The surface that this nanobody covered on its target, an HdeA/HdeB family protein from an unclassified Bosea, had two parts: a helical stretch with exposed hydrophobic side chains, and a loop running to the end of the chain. All structures and binding effects described here were computed rather than measured, and they may be mistaken.

The target sequence was: MPSSADRRSLPLAFAFLAALSASDLSPVAAQPAPSKRNWADEKCVRYGRGWSEALKRFGQAGLGPQFLARHDAFLASGCSGAHDVCARSAEELKMANIMVIVAMNAGMASTFPPFACPK

The starting binder was: QVQLQESGGGLVQAGGSLRLSCAASGRTSSIGIMGWFRQAPGKEREFVATVLWGEGIIVYADFVKGRFTLSRDNAKNMVYLQMNSLKPEDTAVYYCGAVVWISESGGTKLKDYWGQGTQVTVSS

Computed backbone of the complex, before any changes:
């Protein structure tokens, strides 16, 4: 019988520190959180998670192949690639606005998402 | 070319209520998102609540927890934030913000506009 319990992924609010031994003698108190030094990478992780959740919630109907492909390229670049994901259809504009809200709610600027239509 | 004007801030005791208003003027036809952000002293500006203008979908920050309600008047290009059960940690400058789709010679892009802010102070 399939177990349904382990398909629920929880949002990872913070790393679980139980991996550190209570008797550790070494530099336990001085370790910086590596993810804080990579805020740009953390933004892209949050944004990409939000993109996946938005696609599940709102579906892909009306999202053109070029819109999806350029957004995938942005994510694959670590969110540092070109801002050329052009939203033209009503569903693409809706998804773009959703993703701007998602970004801002996760601590990013409104201009972090890659939506722009080149000339 | 969007101007935003906030009003409704003030001093209130913990547990009290305030209603913030924001009027958008200028070239408002391309607003995609409008809503509220806040900035406490020594902190970065943070998301509070916004509406997707076309769809009317409202999104709240987690810390709101039902205490604040965003509403809008499309005909007047207004958004409102009803803030109930206010706490001292809600003390901040509240900014109205709008995200607008701009057509320029280099194509279409997003630009954000901000009001001057309205002070909310919640005393214990």
């Amino acid at each position: 019988m399939p177990s349904s319990a382990d398909r629920r992924s929880l949002p990872l609010a913070f790393a679980f520190l139980a991996a550190l031994s209570a008797s550790d003698l070494s530099p336990v108190a001085a370790q910086p959180a590596p993810s804080k030094r990579n805020w740009a990478d953390e933004k892209c992780v949050r944004y990409g998670r939000g993109w996946s959740e938005a696609l599940k919630r709102f579906g892909q109907a009306g999202l053109g192949p070029q819109f999806l492909a350029r957004h995938d390229a942005f994510l694959a670049s670590g969110c540092s690639g070109a801002h050329d994901v052009c939203a033209r259809s009503a569903e693409e504009l809706k998804m773009a606005n959703i993703m701007v809200i998602v970004a801002m709610n996760a601590g990013m600027a409104s201009t972090f998402p890659p939506f722009a239509c080149p000339k | 070319q969007v101007q935003l004007q906030e009003s409704g801030g003030g001093l209130v005791q913990a547990g009290g209520s305030l209603r913030l208003s924001c009027a958008a003027s200028g070239r408002t036809s391309s607003i995609g998102i409008m809503g509220w952000f806040r900035q406490a002293p020594g902190k970065e500006r943070e998301f509070v609540a916004t509406v997707l203008w076309g769809e009317g979908i409202i999104v709240y920050a987690d810390f709101v927890k039902g205490r604040f309600t965003l509403s809008r008047d499309n005909a007047k290009n207004m958004v409102y934030l009803q803030m109930n059960s206010l706490k001292p940690e809600d003390t901040a400058v509240y900014y109205c913000g709008a995200v607008v789709w701009i057509s320029e010679s280099g194509g279409t892009k997003l630009k954000d506009y901000w009001g001057q802010g309205t002070q909310v102070t919640v005393s214990s």

On the helix, the target's I101 and M104 lay against binder residues from the framework and all three CDR loops. Along the target's loop, the binder's CDR3 made hydrogen bonds to S110 and C117. Each candidate was made from the running best, initially this starting design, and compared with it.

The first candidate, G32D/I33H, changed CDR1, where G32 grazed the target's N97 and I33 rested on its N97, V100, I101 and M104. Swapped into the running best, the pair severely impaired predicted binding and was dropped. No reliable pose emerged. Polar side chains may have suited this largely hydrophobic patch poorly, or position 32 may have needed glycine's flexibility.

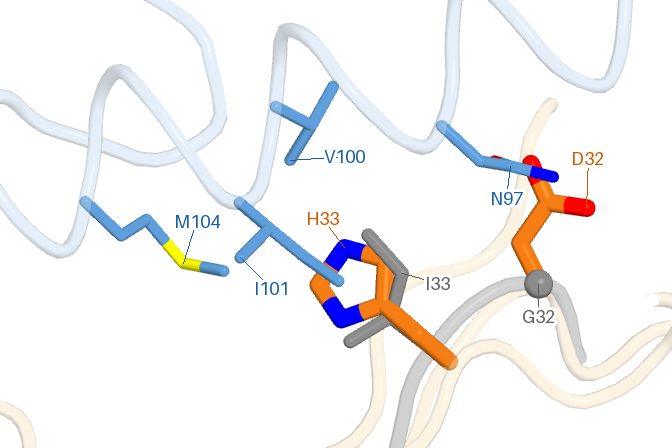
G32D/I33H is laid onto the earlier pose, with old side chains gray, new ones orange, and the target's N97, V100, I101 and M104 blue. Here and below, any dashes link polar atoms that lie close in one sampled model; the text follows the consensus of the predictions, so the two can differ.

S105T/G107V/T108L altered CDR3. S105 and G107 lightly touched the target's tail, and T108 shared a backbone-to-backbone hydrogen bond with its C117. What the swaps did to modelled binding was weaken it, so they were discarded. L108 kept the bond, as expected of a main-chain interaction, and added packing against C117, while V107 lost a faint contact with the target's P118. These contacts did not readily explain the decline.

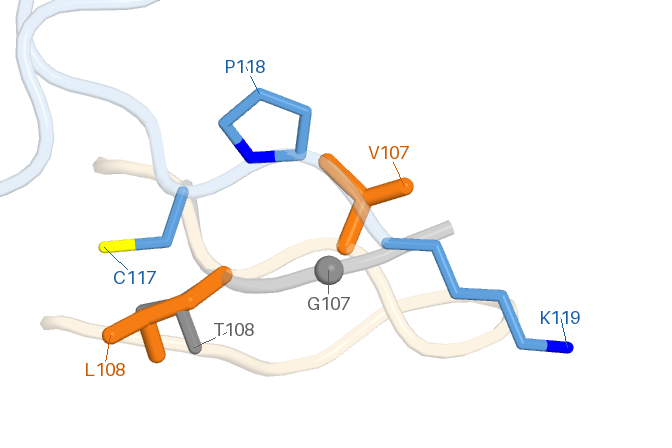
T108L and G107V are shown beside the target's C117, P118 and K119.

I33V removed one carbon from the CDR1 side chain lying on the target's N97, V100, I101 and M104. With it in place, the binder was predicted to outbind the running best, and the swap was carried forward. V33 packed against only N97 and I101, but the binder's L110 now settled on the target's F115. The smaller residue, still hydrophobic and beta-branched, may have let CDR3 seat more comfortably.

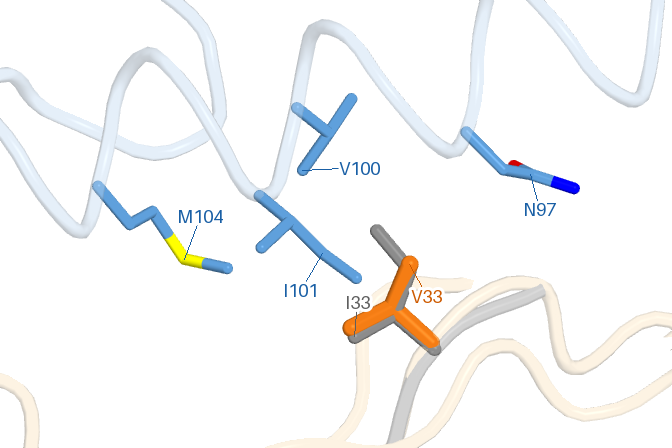
I33V is shown with the target's N97, V100, I101 and M104, the old binder laid onto the new pose.

I57F/D112F introduced two aromatic rings. I57 in CDR2 had skimmed the target's K94, and D112 in CDR3 had hydrogen-bonded to its S110. Swapped in, the pair greatly impaired computed binding and was rejected. F57 made no lasting contact, while F112 packed against the target's V100, M104 and S110. The pose shifted, parting the binder's W101 from the target's L93 and the binder's L110 from the target's F115. A ring in place of a hydrogen-bonding group may have pried CDR3 out of position.

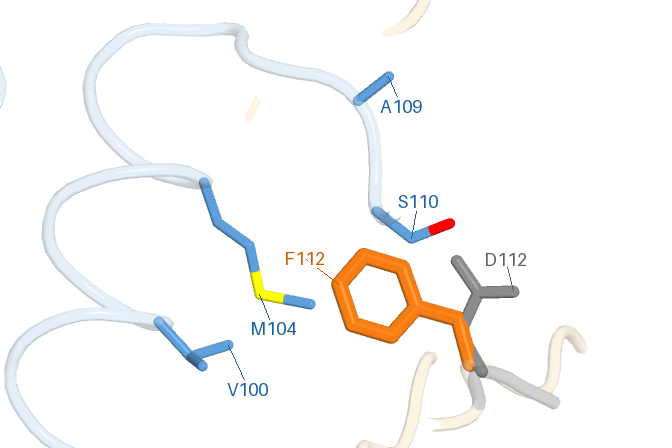
D112F is shown among the target's V100, M104, A109 and S110.

S105E/G107A changed two CDR3 residues in light contact with the target, S105 at K119 and G107 along C117, P118 and K119. What this did to predicted binding was leave it about as it was, and the running best stood. E105 made a backbone hydrogen bond to K119, and A107 kept glycine's faint contacts. A bond to a probably mobile chain end may have been worth little.

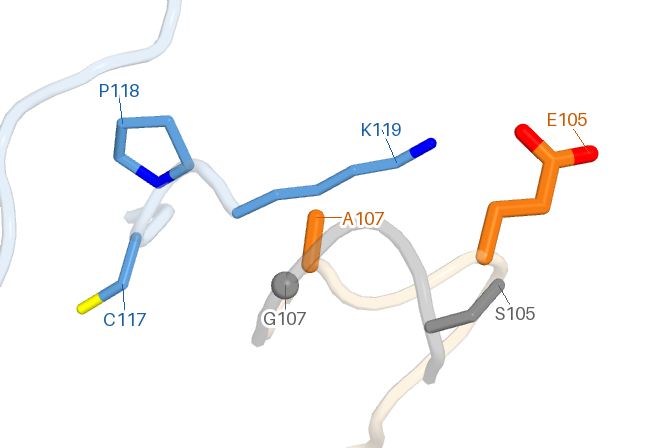
G107A and S105E are shown near the target's C117, P118 and K119.

V33I/S105L/L110T came next. V33 had rested on the target's N97 and I101, S105 had brushed its K119, and L110 had lain against its F115. With these swaps, the modelled binder fell far short of the running best, which was retained. In a shifted pose, I33 met the target's V100 and I101, L105 grazed its C117, and T110 traded F115 packing for hydrogen bonds to the target's S110. The binder's W101 left the target's L93 to pack against N97 and V100. The new polar bonds probably did not repay the disturbed hydrophobic fit.

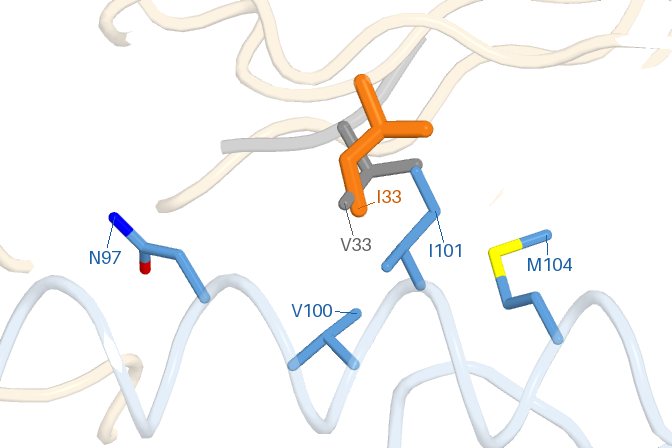
V33I is shown against the target's N97, V100, I101 and M104.

G32N/G107L replaced two glycines, one just reaching the target's N97 and the other its C117, P118 and K119. Swapped into the running best, the change sharply impaired predicted binding and was abandoned. There was no trustworthy pose to inspect. As this had also happened with G32D/I33H, suspicion fell on position 32, although neither candidate isolated it.

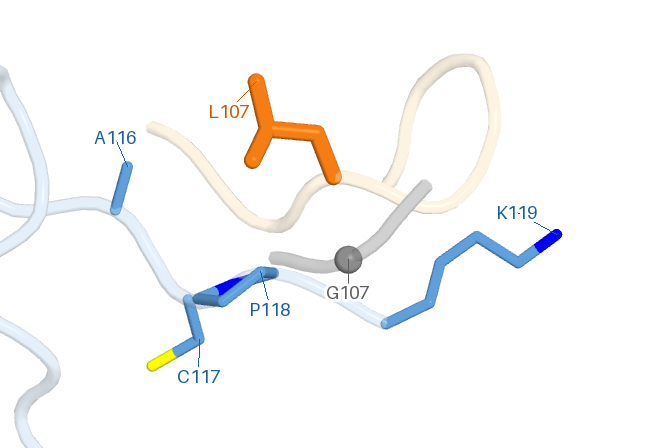
G107L is shown with the target's A116, C117, P118 and K119.

E55F/S105Q changed E55 in CDR2, which leaned on the target's K94, and S105, at the edge of its K119. What the pair did to computed binding was weaken it, and neither swap was kept. F55 still packed against K94, whereas Q105 had no stable contact. The loss of glutamate's negative charge beside the lysine was a plausible cost.

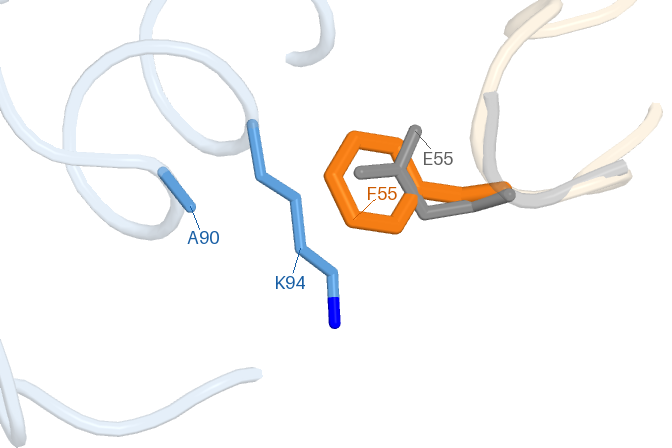
E55F is shown beside the target's A90 and K94.

V99I/S105R/K111S lay wholly in CDR3. V99 sat against the target's V100, M104 and S110, S105 grazed its K119, and K111 had no regular partner. With the three in place, the binder was predicted to underperform the running best by a wide margin, so they were set aside. The pose moved, I99 held only V100, and the binder's L110 left the target's F115. Neither R105 nor S111 made steady contact. Position 99 may have lacked room for another carbon.

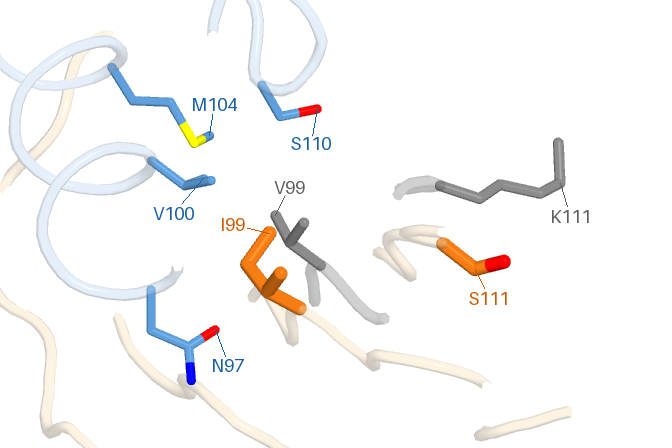
V99I and K111S are shown with the target's N97, V100, M104 and S110.

V33L/D112A replaced the valine on the target's N97 and I101 and the aspartate bonded to its S110. Swapped in, the change heavily impaired modelled binding and was not adopted. The binder shifted, with L33 lying on the target's V100 and I101 and A112 scarcely reaching S110. Alanine's side chain cannot hydrogen-bond, and leucine restored bulk at position 33, so either could have contributed.

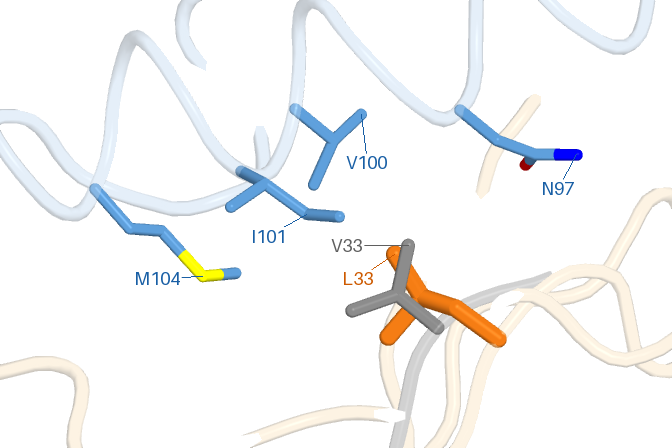
V33L is shown against the target's N97, V100, I101 and M104.

G32A/T108L/D112N altered the glycine near the target's N97 and the residues bonded to its C117 and S110. What it did to predicted binding was weaken it, leaving the running best unchanged. Both hydrogen bonds survived, and L108 added packing against C117. A32 now pressed on N97 while the binder's V33 lost that contact, suggesting that even a methyl group at position 32 competed with its neighbour.

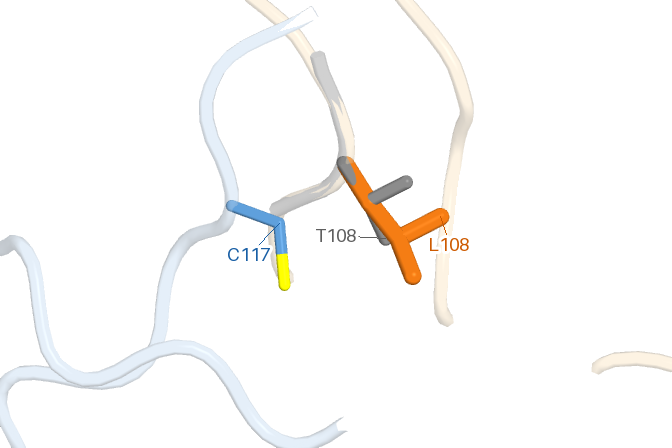
T108L is shown next to the target's C117.

S30G/I58T/K109R touched all three CDRs. S30 and I58 had no consistent contact, and K109 skimmed the target's F115 and A116. With these swaps, the binder appeared in the model to outbind the running best, and it took over that role. G30 and T58 still lacked steady contacts, and R109 only brushed F115. The contacts did not explain the gain, which might have come from loop shape.

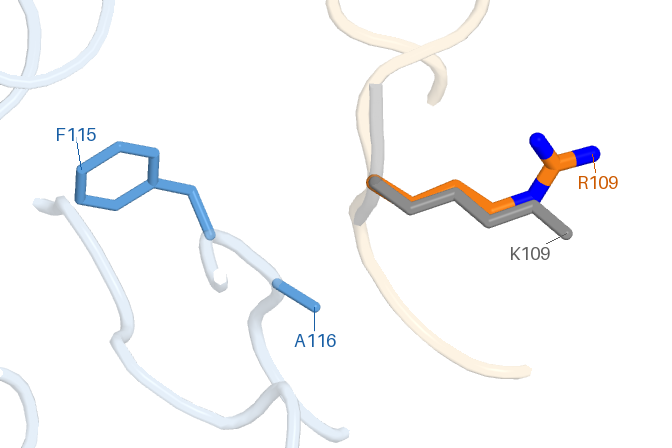
K109R is shown near the target's F115 and A116.

G107H/T108D changed the glycine alongside the target's C117, P118 and K119 and the threonine bonded to the C117 backbone. Swapped into the new running best, the pair impaired computed binding and was dropped. The contacts were essentially unchanged and offered no explanation. Threonine favors extended backbones, so it may have supported this pairing better than aspartate or the earlier leucine.

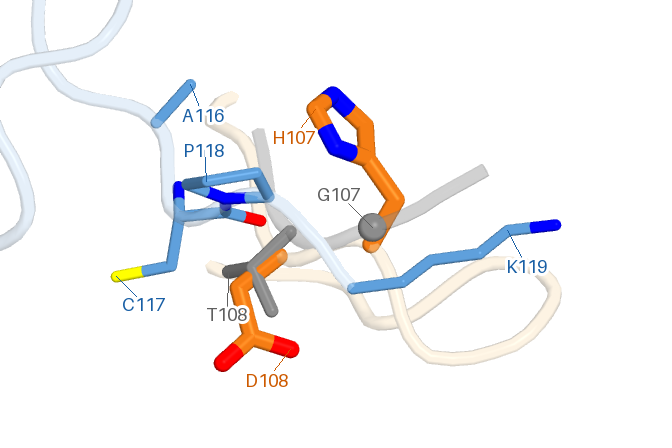
G107H/T108D is shown with the target's A116, C117, P118 and K119, the old binder laid onto the new pose.

S105Y/G106W/L110M added bulk to CDR3. By now S105 made a backbone hydrogen bond to the target's K119, while G106 lightly touched its C117 through K119 and L110 rested on its F115. What the swaps did to modelled binding was weaken it, and they were left behind. Y105 merely grazed K119, W106 bonded to it backbone to backbone, and M110 reached the target's V100 as well as F115. The large rings may have strained the loop, but the contacts alone did not account for the result.

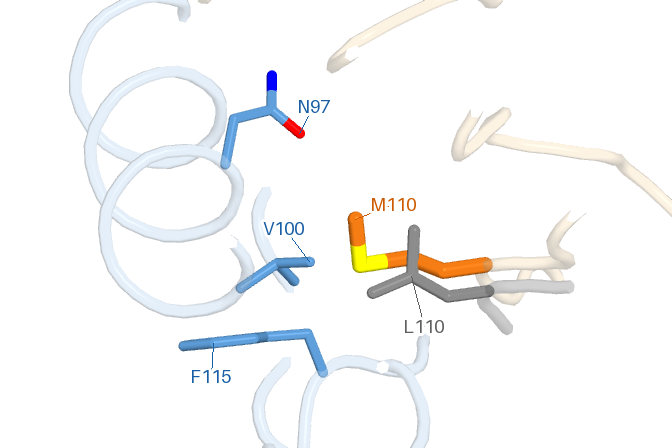
L110M is shown with the target's N97, V100 and F115.

G54K/S105G replaced a CDR2 glycine that had no steady contact and the serine bonded to the target's K119. With both in place, the binder was predicted to outbind the running best, and they were kept. K54 just reached the target's A90, and G105 gave up the bond for a light touch on K119. These slight contacts left the gain unexplained, though glycine may have eased the bend of CDR3.

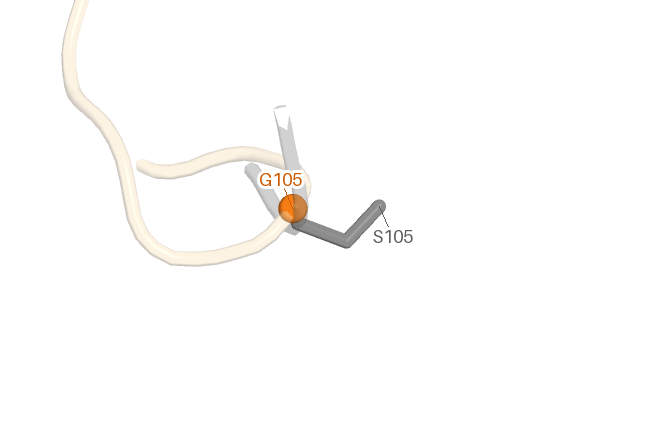
S105G is shown with the old binder laid onto the new pose and no target residue near enough to draw.

That candidate was the best overall. It carried S30G/I33V/G54K/I58T/S105G/K109R and was predicted to bind far better than the starting design.

Its sequence was: QVQLQESGGGLVQAGGSLRLSCAASGRTSGIGVMGWFRQAPGKEREFVATVLWKEGITVYADFVKGRFTLSRDNAKNMVYLQMNSLKPEDTAVYYCGAVVWISEGGGTRLKDYWGQGTQVTVSS

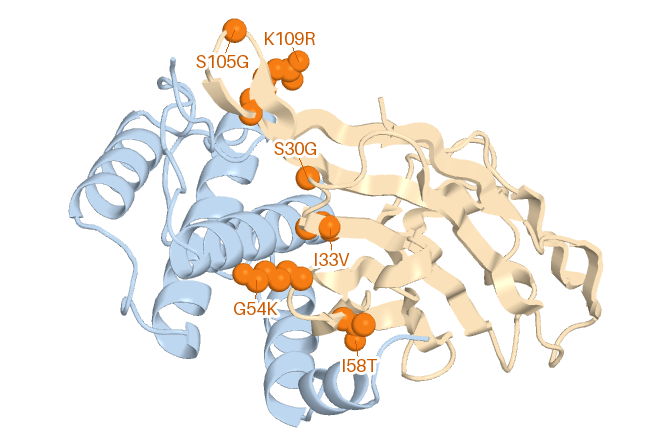
The final complex is shown with the target pale blue, the binder pale orange, and side chains that differ from the start as orange spheres.

The predictions favored a close hydrophobic fit over the target's I101 and M104, supplied by the binder's V33, F37, F47, L52, V59 and V99. Valine was preferred to larger residues at position 33, the only site tested alone, and probably at 99. The binder's W101 lay on the target's L93, A96 and F115 and hydrogen-bonded to its N97, while leucine at binder position 110 also covered F115. Around this core, the favored binder kept an acidic E55 by the target's K94, T108 paired with the backbone of its C117, and D112 bonded to its S110.

The predictions also favored glycine at binder position 32 and small residues from 105 to 107, although that evidence came from combined swaps. They argued against crowding the helix, putting polar groups in place of hydrophobic anchors, or adding bulk merely to collect contacts, since every candidate that shifted the pose was computed to bind much more weakly.